Redesigning a nanobody against the rRNA maturation RNase YbeY, one mutant at a time

Target, the rRNA maturation RNase YbeY from Candidatus Roizmanbacteria (possibly one domain of it): MINIYGSSRYKINKKGLKKFAQSVLDRYQIGKIANVNIALVGKRKMIELASKYKDENVALPVLSFSYYQDKTTSDNTLGEVVICYPQAVILAAQREKRVDQMFNTLVEHGIQNLFTK
Starting binder, a 122-residue nanobody: QVQLQESGGGLVQAGGSLRLSCAVSGSFSRIFAMGWYRQAPGKQREFVASINVVGITNYRDSVKGRFTISRDNAKNTVYLQMNSLKPEDTAVYYCNAKVLLPGRTGGAYQYWGQGTQVTVSS

A model of the two together, with the target as the first chain:
Amino acid sequence: MINIYGSSRYKINKKGLKKFAQSVLDRYQIGKIANVNIALVGKRKMIELASKYKDENVALPVLSFSYYQDKTTSDNTLGEVVICYPQAVILAAQREKRVDQMFNTLVEHGIQNLFTK
Amino acid sequence: QVQLQESGGGLVQAGGSLRLSCAVSGSFSRIFAMGWYRQAPGKQREFVASINVVGITNYRDSVKGRFTISRDNAKNTVYLQMNSLKPEDTAVYYCNAKVLLPGRTGGAYQYWGQGTQVTVSS
């Protein structure tokens, strides 16, 4: 299941993004219910996260937190994907892409990183 | 390196309330999620609730609407407000913290508290 969080100020096609993100997650053929949280944040919050967790002082467009999967628990959350909304809009303009296409690209990358060792 | 100390457990009648606290000490700068798990005798440890660094919360379905997780970032403390308690909620409640190790991009290291007993009588 895909859950999307963020301020109502962030204009996105939530239904379309959720559907696309679920299709990406389904490629990994997880044999049980799996949850992924997607959080939209601003530039200052992403700089804080990137500094704390990646030692970078920039607003990354996407950042992933993969949860340890403990087979002895019922927690099915695979992780969280944090997207910097302003940086996503800038990237869309720079790459001459629609904003919704850019969000799909960033979410795909973020979900793939949940499965990287 | 990270130590978790639970408090607030005890004996309460069905329908009552308890608030659990989990205080973090040690090196905690890379904690990205905290939560509560519980274990009844003869059962596997099960997820109850979690909260992450951006404030996203998750709940086990059987506690939604009755339990509320919250975090005081200034105190590095996580709370579980448990309302409308049922005998089925009787368990040892464990605090959990997920930490991202330096230089890694995937996988979390987990820390566990020693647990606090919650007993709900009919």

The nanobody sat across a mixed patch of the target. Helix residues L49, K52 and Y53 faced its CDR1 and CDR2, strand residues Y5, N37, F65, Y67 and E80 formed the middle, and a loop with T73, S74 and D75 met its framework. Aromatic rings therefore lay beside both acids and lysines. Binder residues are numbered straight along the chain, not in an antibody scheme. Structures and effects alike were computed from modelled interfaces; nothing was measured at the bench. Each mutant was compared with the baseline, the best design so far, and swaps made together were judged together.

Let's talk about F32E and G107L. Together they were predicted to hurt binding to the target. In CDR1, F32 had packed on the target's Y53, F65 and Y67; E32 kept only Y53. In CDR3, L107 gained packing on S66, Y67 and Y68, where G107 had only grazed S66. The binder also shifted, losing R30's salt bridge with D55. A likely factor is that a charged side chain suits an aromatic cluster poorly. The baseline stayed as it was.

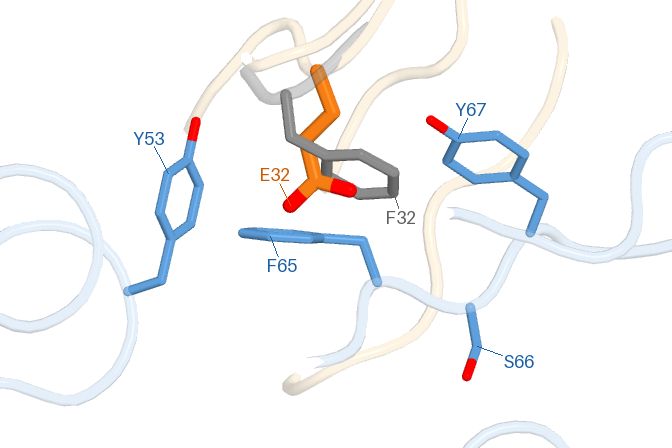
F32E in close-up, old side chain gray, new one orange, and target residues Y53, F65, S66 and Y67 blue. In every panel, a dashed line is a polar contact in that particular model; the description keeps to bonds found in a majority of the models.

The variant with N52Y and G107Y was predicted to be a much weaker binder than the baseline. N52, in CDR2, had hydrogen-bonded to the target's E80 and packed against it, while G107 made only a light touch on S66. The model gave no trustworthy pose for the mutant, so its contacts can't be read. Two bulky rings in place of small residues may simply not fit. The baseline was kept.

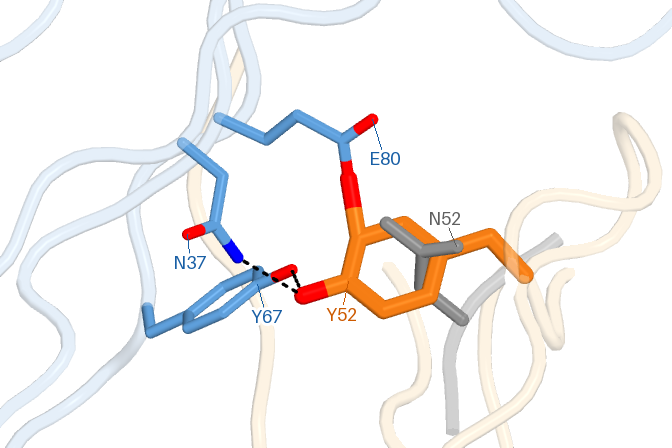
N52Y in close-up, with target residues N37, Y67 and E80.

Honestly, the I31Y and N52Q mutant looked like a wash in the predictions. Y31, in CDR1, kept the backbone hydrogen bond that I31 had made to the target's Y53. Q52 packed on N37 and E80 but lost the side-chain hydrogen bond to E80. V53's backbone picked up a bond to E80 as the pose shifted, while F47 lost its backbone bond to S74. Gains and losses probably offset each other. Neither swap was carried forward.

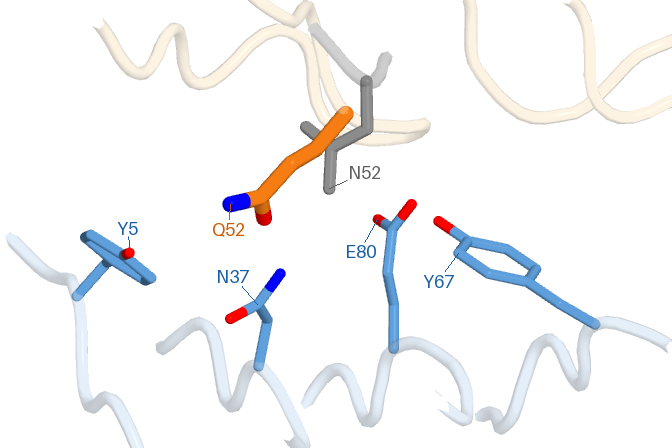
N52Q in close-up, with target residues Y5, N37, Y67 and E80.

For I31L, I56V and G106K, the model expected binding to fall. L31 kept the backbone bond to the target's Y53. In CDR2, V56 held on to Y5 but lost I56's packing on N37. In CDR3, K106 replaced a glycine that had grazed S66 and T116, and its side chain hydrogen-bonded to T116 and to the backbone of N113. With so much gained, the contacts don't really explain the drop; the smaller side chain at 56 is the only visible loss. The baseline stood.

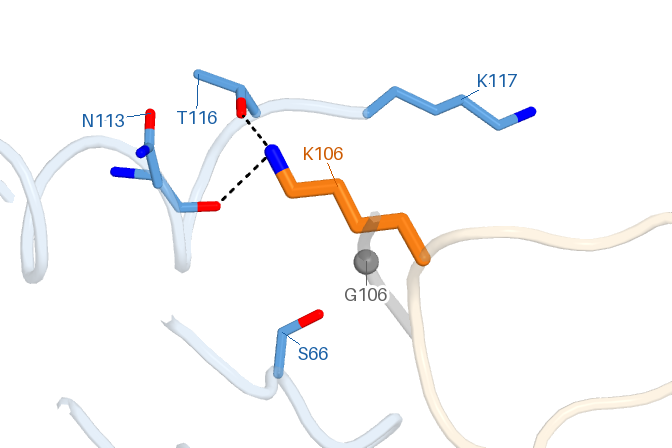
G106K in close-up, with target residues S66, N113, T116 and K117.

In comparison to the baseline, the binder carrying I31M and V54M showed no change in predicted affinity for the target. M31 again kept the backbone bond to Y53. In CDR2, V54 had only brushed the target, whereas M54 packed on A39, L49 and V82, a sensible match of greasy side chains. Against that, R30 lost its salt bridge with D55 and N52 its packing on E80, which may have cancelled the benefit. Neither swap was kept.

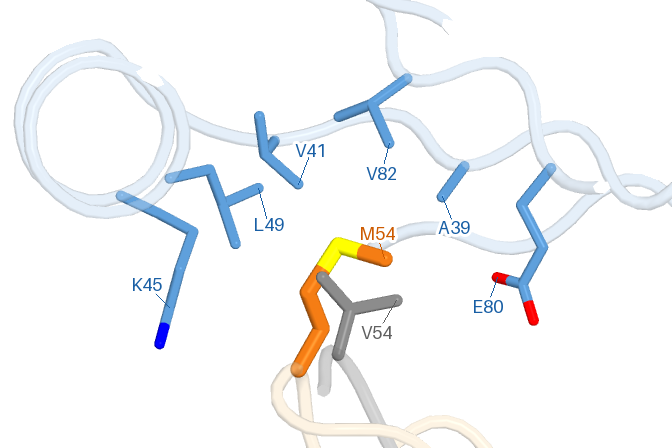
V54M in close-up, with target residues A39, V41, K45, L49, E80 and V82.

Let's talk about R30S and G106L. The pair was predicted to hurt binding badly. R30, in CDR1, had packed on the target's Y53 and paired with D55, and serine has no charge to replace that pairing. G106 had lightly touched S66 and T116, and leucine is far bulkier. The model settled on no dependable pose, so neither swap can be singled out. The baseline was unchanged.

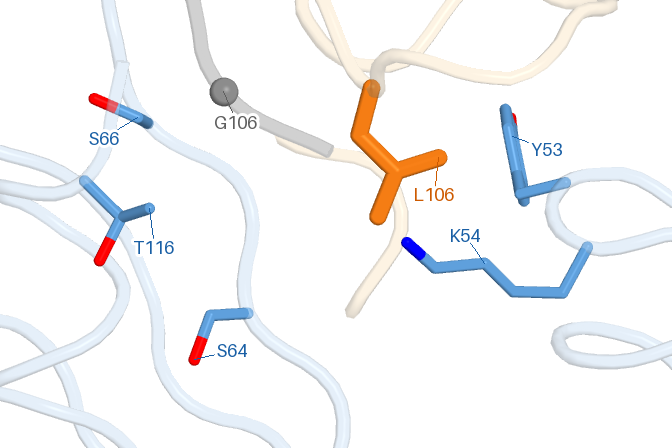
G106L laid onto the earlier design's pose, with target residues Y53, K54, S64, S66 and T116.

The variant with L100Y and G106P was predicted to be a weaker binder than the baseline. Y100, in CDR3, kept L100's packing on the target's Y53 and added a hydrogen bond to K54. P106 lost the glycine's faint contacts with S66 and T116, and I56 came away from N37. Q44 meanwhile gained contacts with T73. Those changes don't clearly account for the result. Both swaps were dropped.

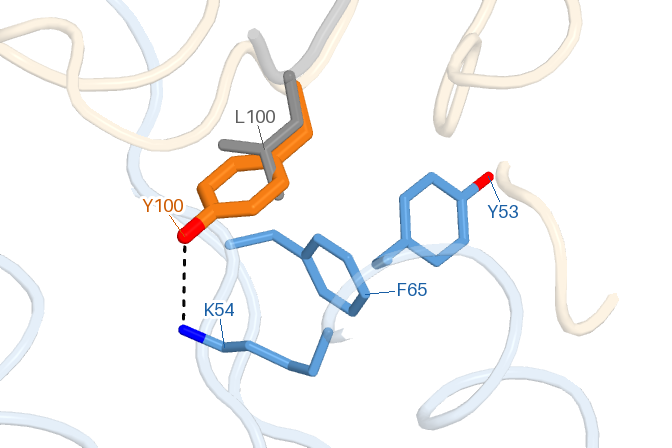
L100Y in close-up, with target residues Y53, K54 and F65.

Honestly, the R30F and Q110K mutant looked like a wash by prediction. F30 gave up Y53 and the salt bridge with D55 to pack on the target's K52. At the end of CDR3, K110 formed a salt bridge with D75 and hydrogen bonds to Q69 and the backbone of D75 and T77. The pose shifted, though, and I31 and F47 lost their backbone bonds to Y53 and S74. One charge pair was probably traded for another. The baseline remained.

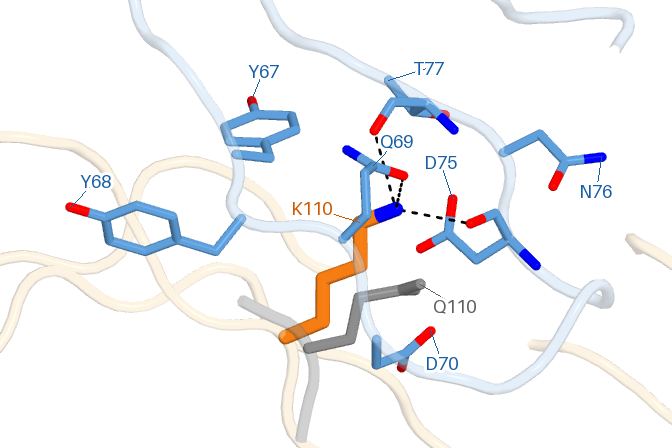
Q110K, with the old binder laid onto the new pose and target residues Y67, Y68, Q69, D70, D75, N76 and T77.

For S29N and N58R, the model expected binding to rise. N29, in CDR1, kept S29's backbone hydrogen bond to the target's K52. N58, in CDR2, had only skimmed Y5, N37, T77 and E80; R58 formed a salt bridge with D75 and a hydrogen bond to T77. Putting a positive charge near that acid is the likeliest source of the gain, though the swaps weren't separated. Both were carried into the new baseline.

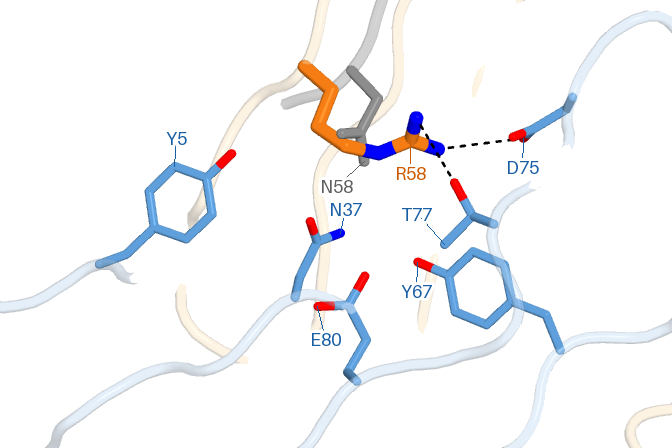
N58R in close-up, with target residues Y5, N37, Y67, D75, T77 and E80.

In comparison to the baseline, the binder carrying T105Y and Q110Y showed a large loss of predicted affinity for the target. Y105, in CDR3, packed on K117 where T105 had barely met K54. Y110 packed on D70 but lost Q110's hydrogen bond to it and its packing on Y68. Over in CDR1, N29 lost its bond to K52, and R30 its contacts with Y53 and D55. Two large rings may be hard to accommodate here. The baseline held.

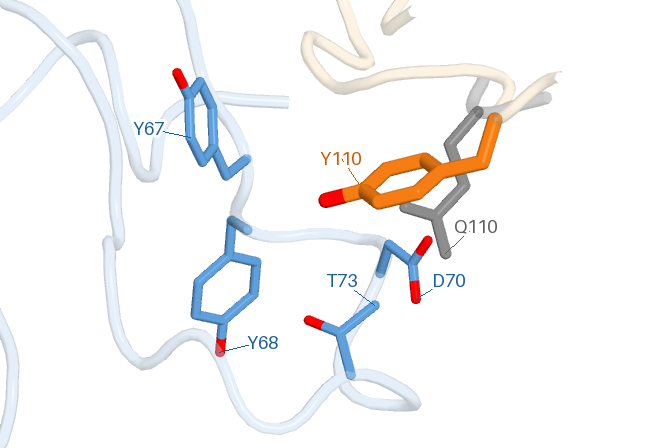
Q110Y in close-up, with target residues Y67, Y68, D70 and T73.

Let's talk about R30S and R104S. This pair was predicted to help binding to the target. S30 still packed on Y53 but gave up the salt bridge with D55, and position 104, in CDR3, had no lasting contact before or after. N29 and I31 lost backbone bonds, while A108 gained a backbone pairing with S66 and R58 packed on Y5. The contacts don't plainly explain the gain. Both serines joined the baseline.

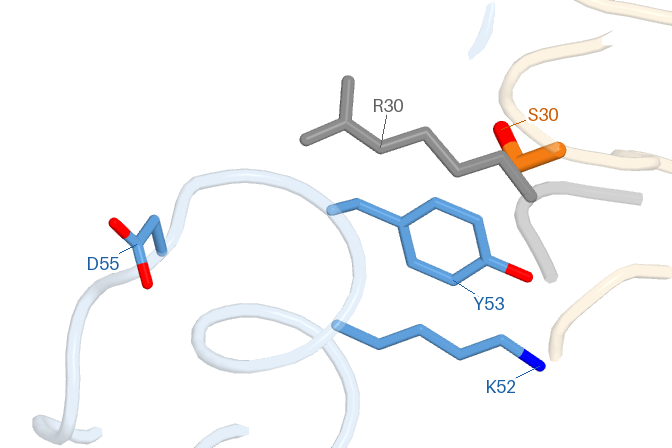
R30S in close-up, with target residues K52, Y53 and D55.

The variant with F32Y, L101P and G107P was predicted to be a stronger binder than the baseline. Y32 kept F32's packing on the target's Y53, F65 and Y67 and added packing and a hydrogen bond to E80. P107 packed on Y68 and K117, where the glycine had barely reached; position 101, also in CDR3, touched nothing either way. Tyrosine's hydroxyl, which lets an aromatic ring also bond to an acid, probably contributed. All three swaps entered the baseline.

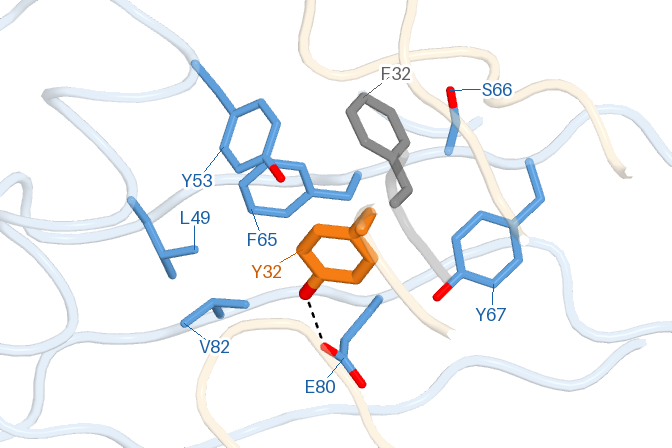
F32Y in close-up, with target residues L49, Y53, F65, S66, Y67, E80 and V82.

Honestly, the N29T, I56M and K98V mutant looked like a step backward in the predictions. T29 lost the backbone bond to the target's K52. M56 moved from A39 to Y5, and V98, in CDR3, still packed on Y67 as K98 had. The pose shifted and Y32 lost both its contacts with E80, which may be the main cost. The baseline stayed put.

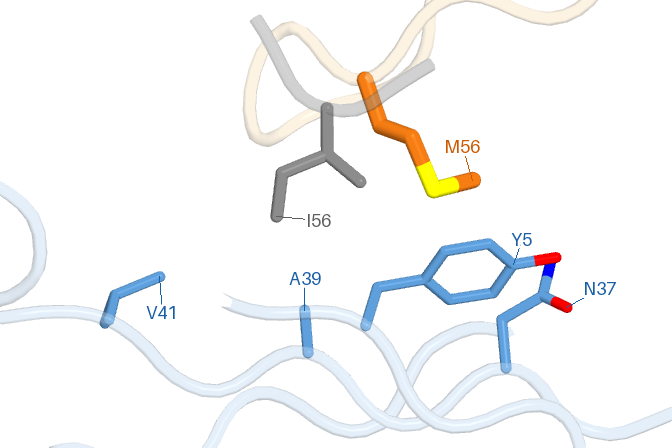
I56M in close-up, with target residues Y5, N37, A39 and V41.

For S104V, T105L and A108M, the model expected binding to fall sharply. By now T105 packed on the target's K54 and F65, its side chain bonded to the backbone of S64, and its backbone paired with S66. L105 merely grazed K117. M108 gained F65 but lost the backbone pairing with Y68, and V104 lost a faint touch on Y53. Leucine can't make threonine's side-chain hydrogen bond, a plausible part of the damage. None of the swaps was kept.

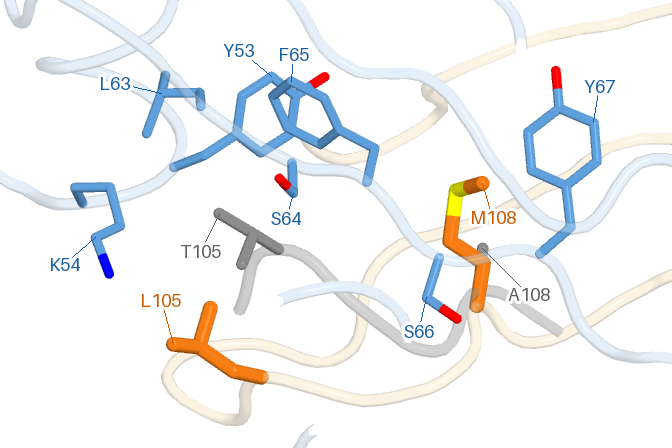
A108M and T105L in close-up, with target residues Y53, K54, L63, S64, F65, S66 and Y67.

In comparison to the baseline, the binder carrying V53G and Q110D showed a loss of predicted affinity for the target. G53, in CDR2, kept only slight contact with K45 and L49. Q110's side chain had bonded to the backbone of Y68; D110 lost that and sat near the target's D70. Two negative charges close together probably repel. N29 and R45 also lost backbone bonds. The baseline was retained.

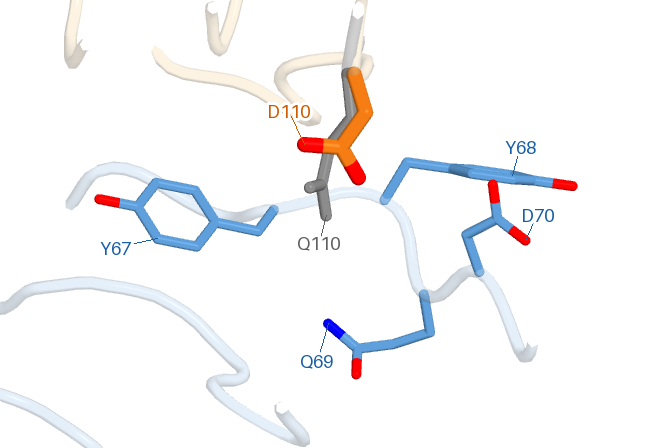
Q110D in close-up, with target residues Y67, Y68, Q69 and D70.

Let's talk about N29E, T105H and G106S. Together they were predicted to hurt binding to the target. E29 kept the backbone bond to K52. H105 lost T105's packing and hydrogen bonds, only skimming K54 and K117, and S106 lost the glycine's light touch on S66. P107 gained S66 while A108 came off Y67. The lost contacts at 105 are the likeliest reason. The baseline survived intact.

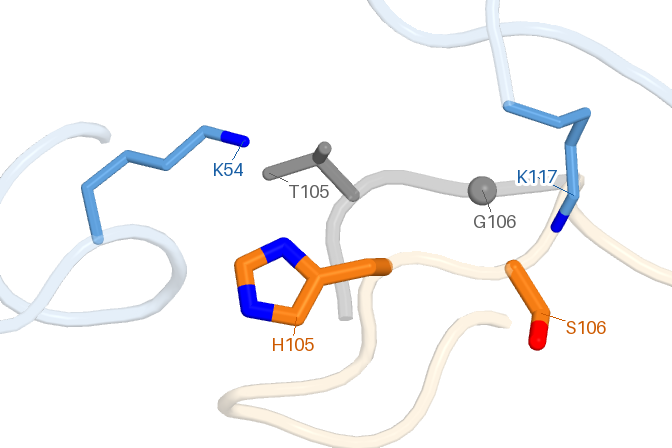
T105H and G106S, with the old binder laid onto the new pose and target residues K54 and K117.

The best design overall carries S29N, R30S, F32Y, N58R, L101P, R104S and G107P, and is predicted to bind far better than the start: QVQLQESGGGLVQAGGSLRLSCAVSGSFNSIYAMGWYRQAPGKQREFVASINVVGITRYRDSVKGRFTISRDNAKNTVYLQMNSLKPEDTAVYYCNAKVLPPGSTGPAYQYWGQGTQVTVSS

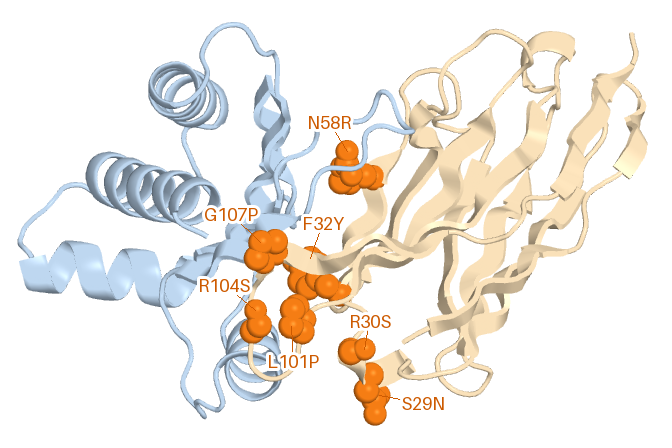
The whole final complex, target pale blue and binder pale orange, with side chains that differ from the start as orange spheres.

What does this target want from a binder? At 32, the predictions favor an aromatic side chain for Y53, F65 and Y67, with a hydroxyl to reach E80; the acidic swap fared worse. At 58 they favor a long, positively charged arginine, which first paired with D75 and in the final model bonds to Y5 and N37. At 52, a modest polar side chain near E80 seems enough, since glutamine held level and tyrosine came with a steep loss.

In CDR3, the predictions favor keeping a small threonine at 105, where its side chain and backbone both bond to the strand; tyrosine, leucine and histidine all appeared in losing mutants. A108 pairs through its backbone and is best left small. At 110, glutamine looks safest: avoid aspartate beside D70, and be wary of tyrosine. Every replacement of G106 came in a weaker mutant. At 107, proline came with a gain, leucine and tyrosine with losses. Position 30 depends on its surroundings, as serine appeared in both a poor mutant and a good one. Since swaps were always combined, these remain leanings, and whether any of these designs truly binds is unknown.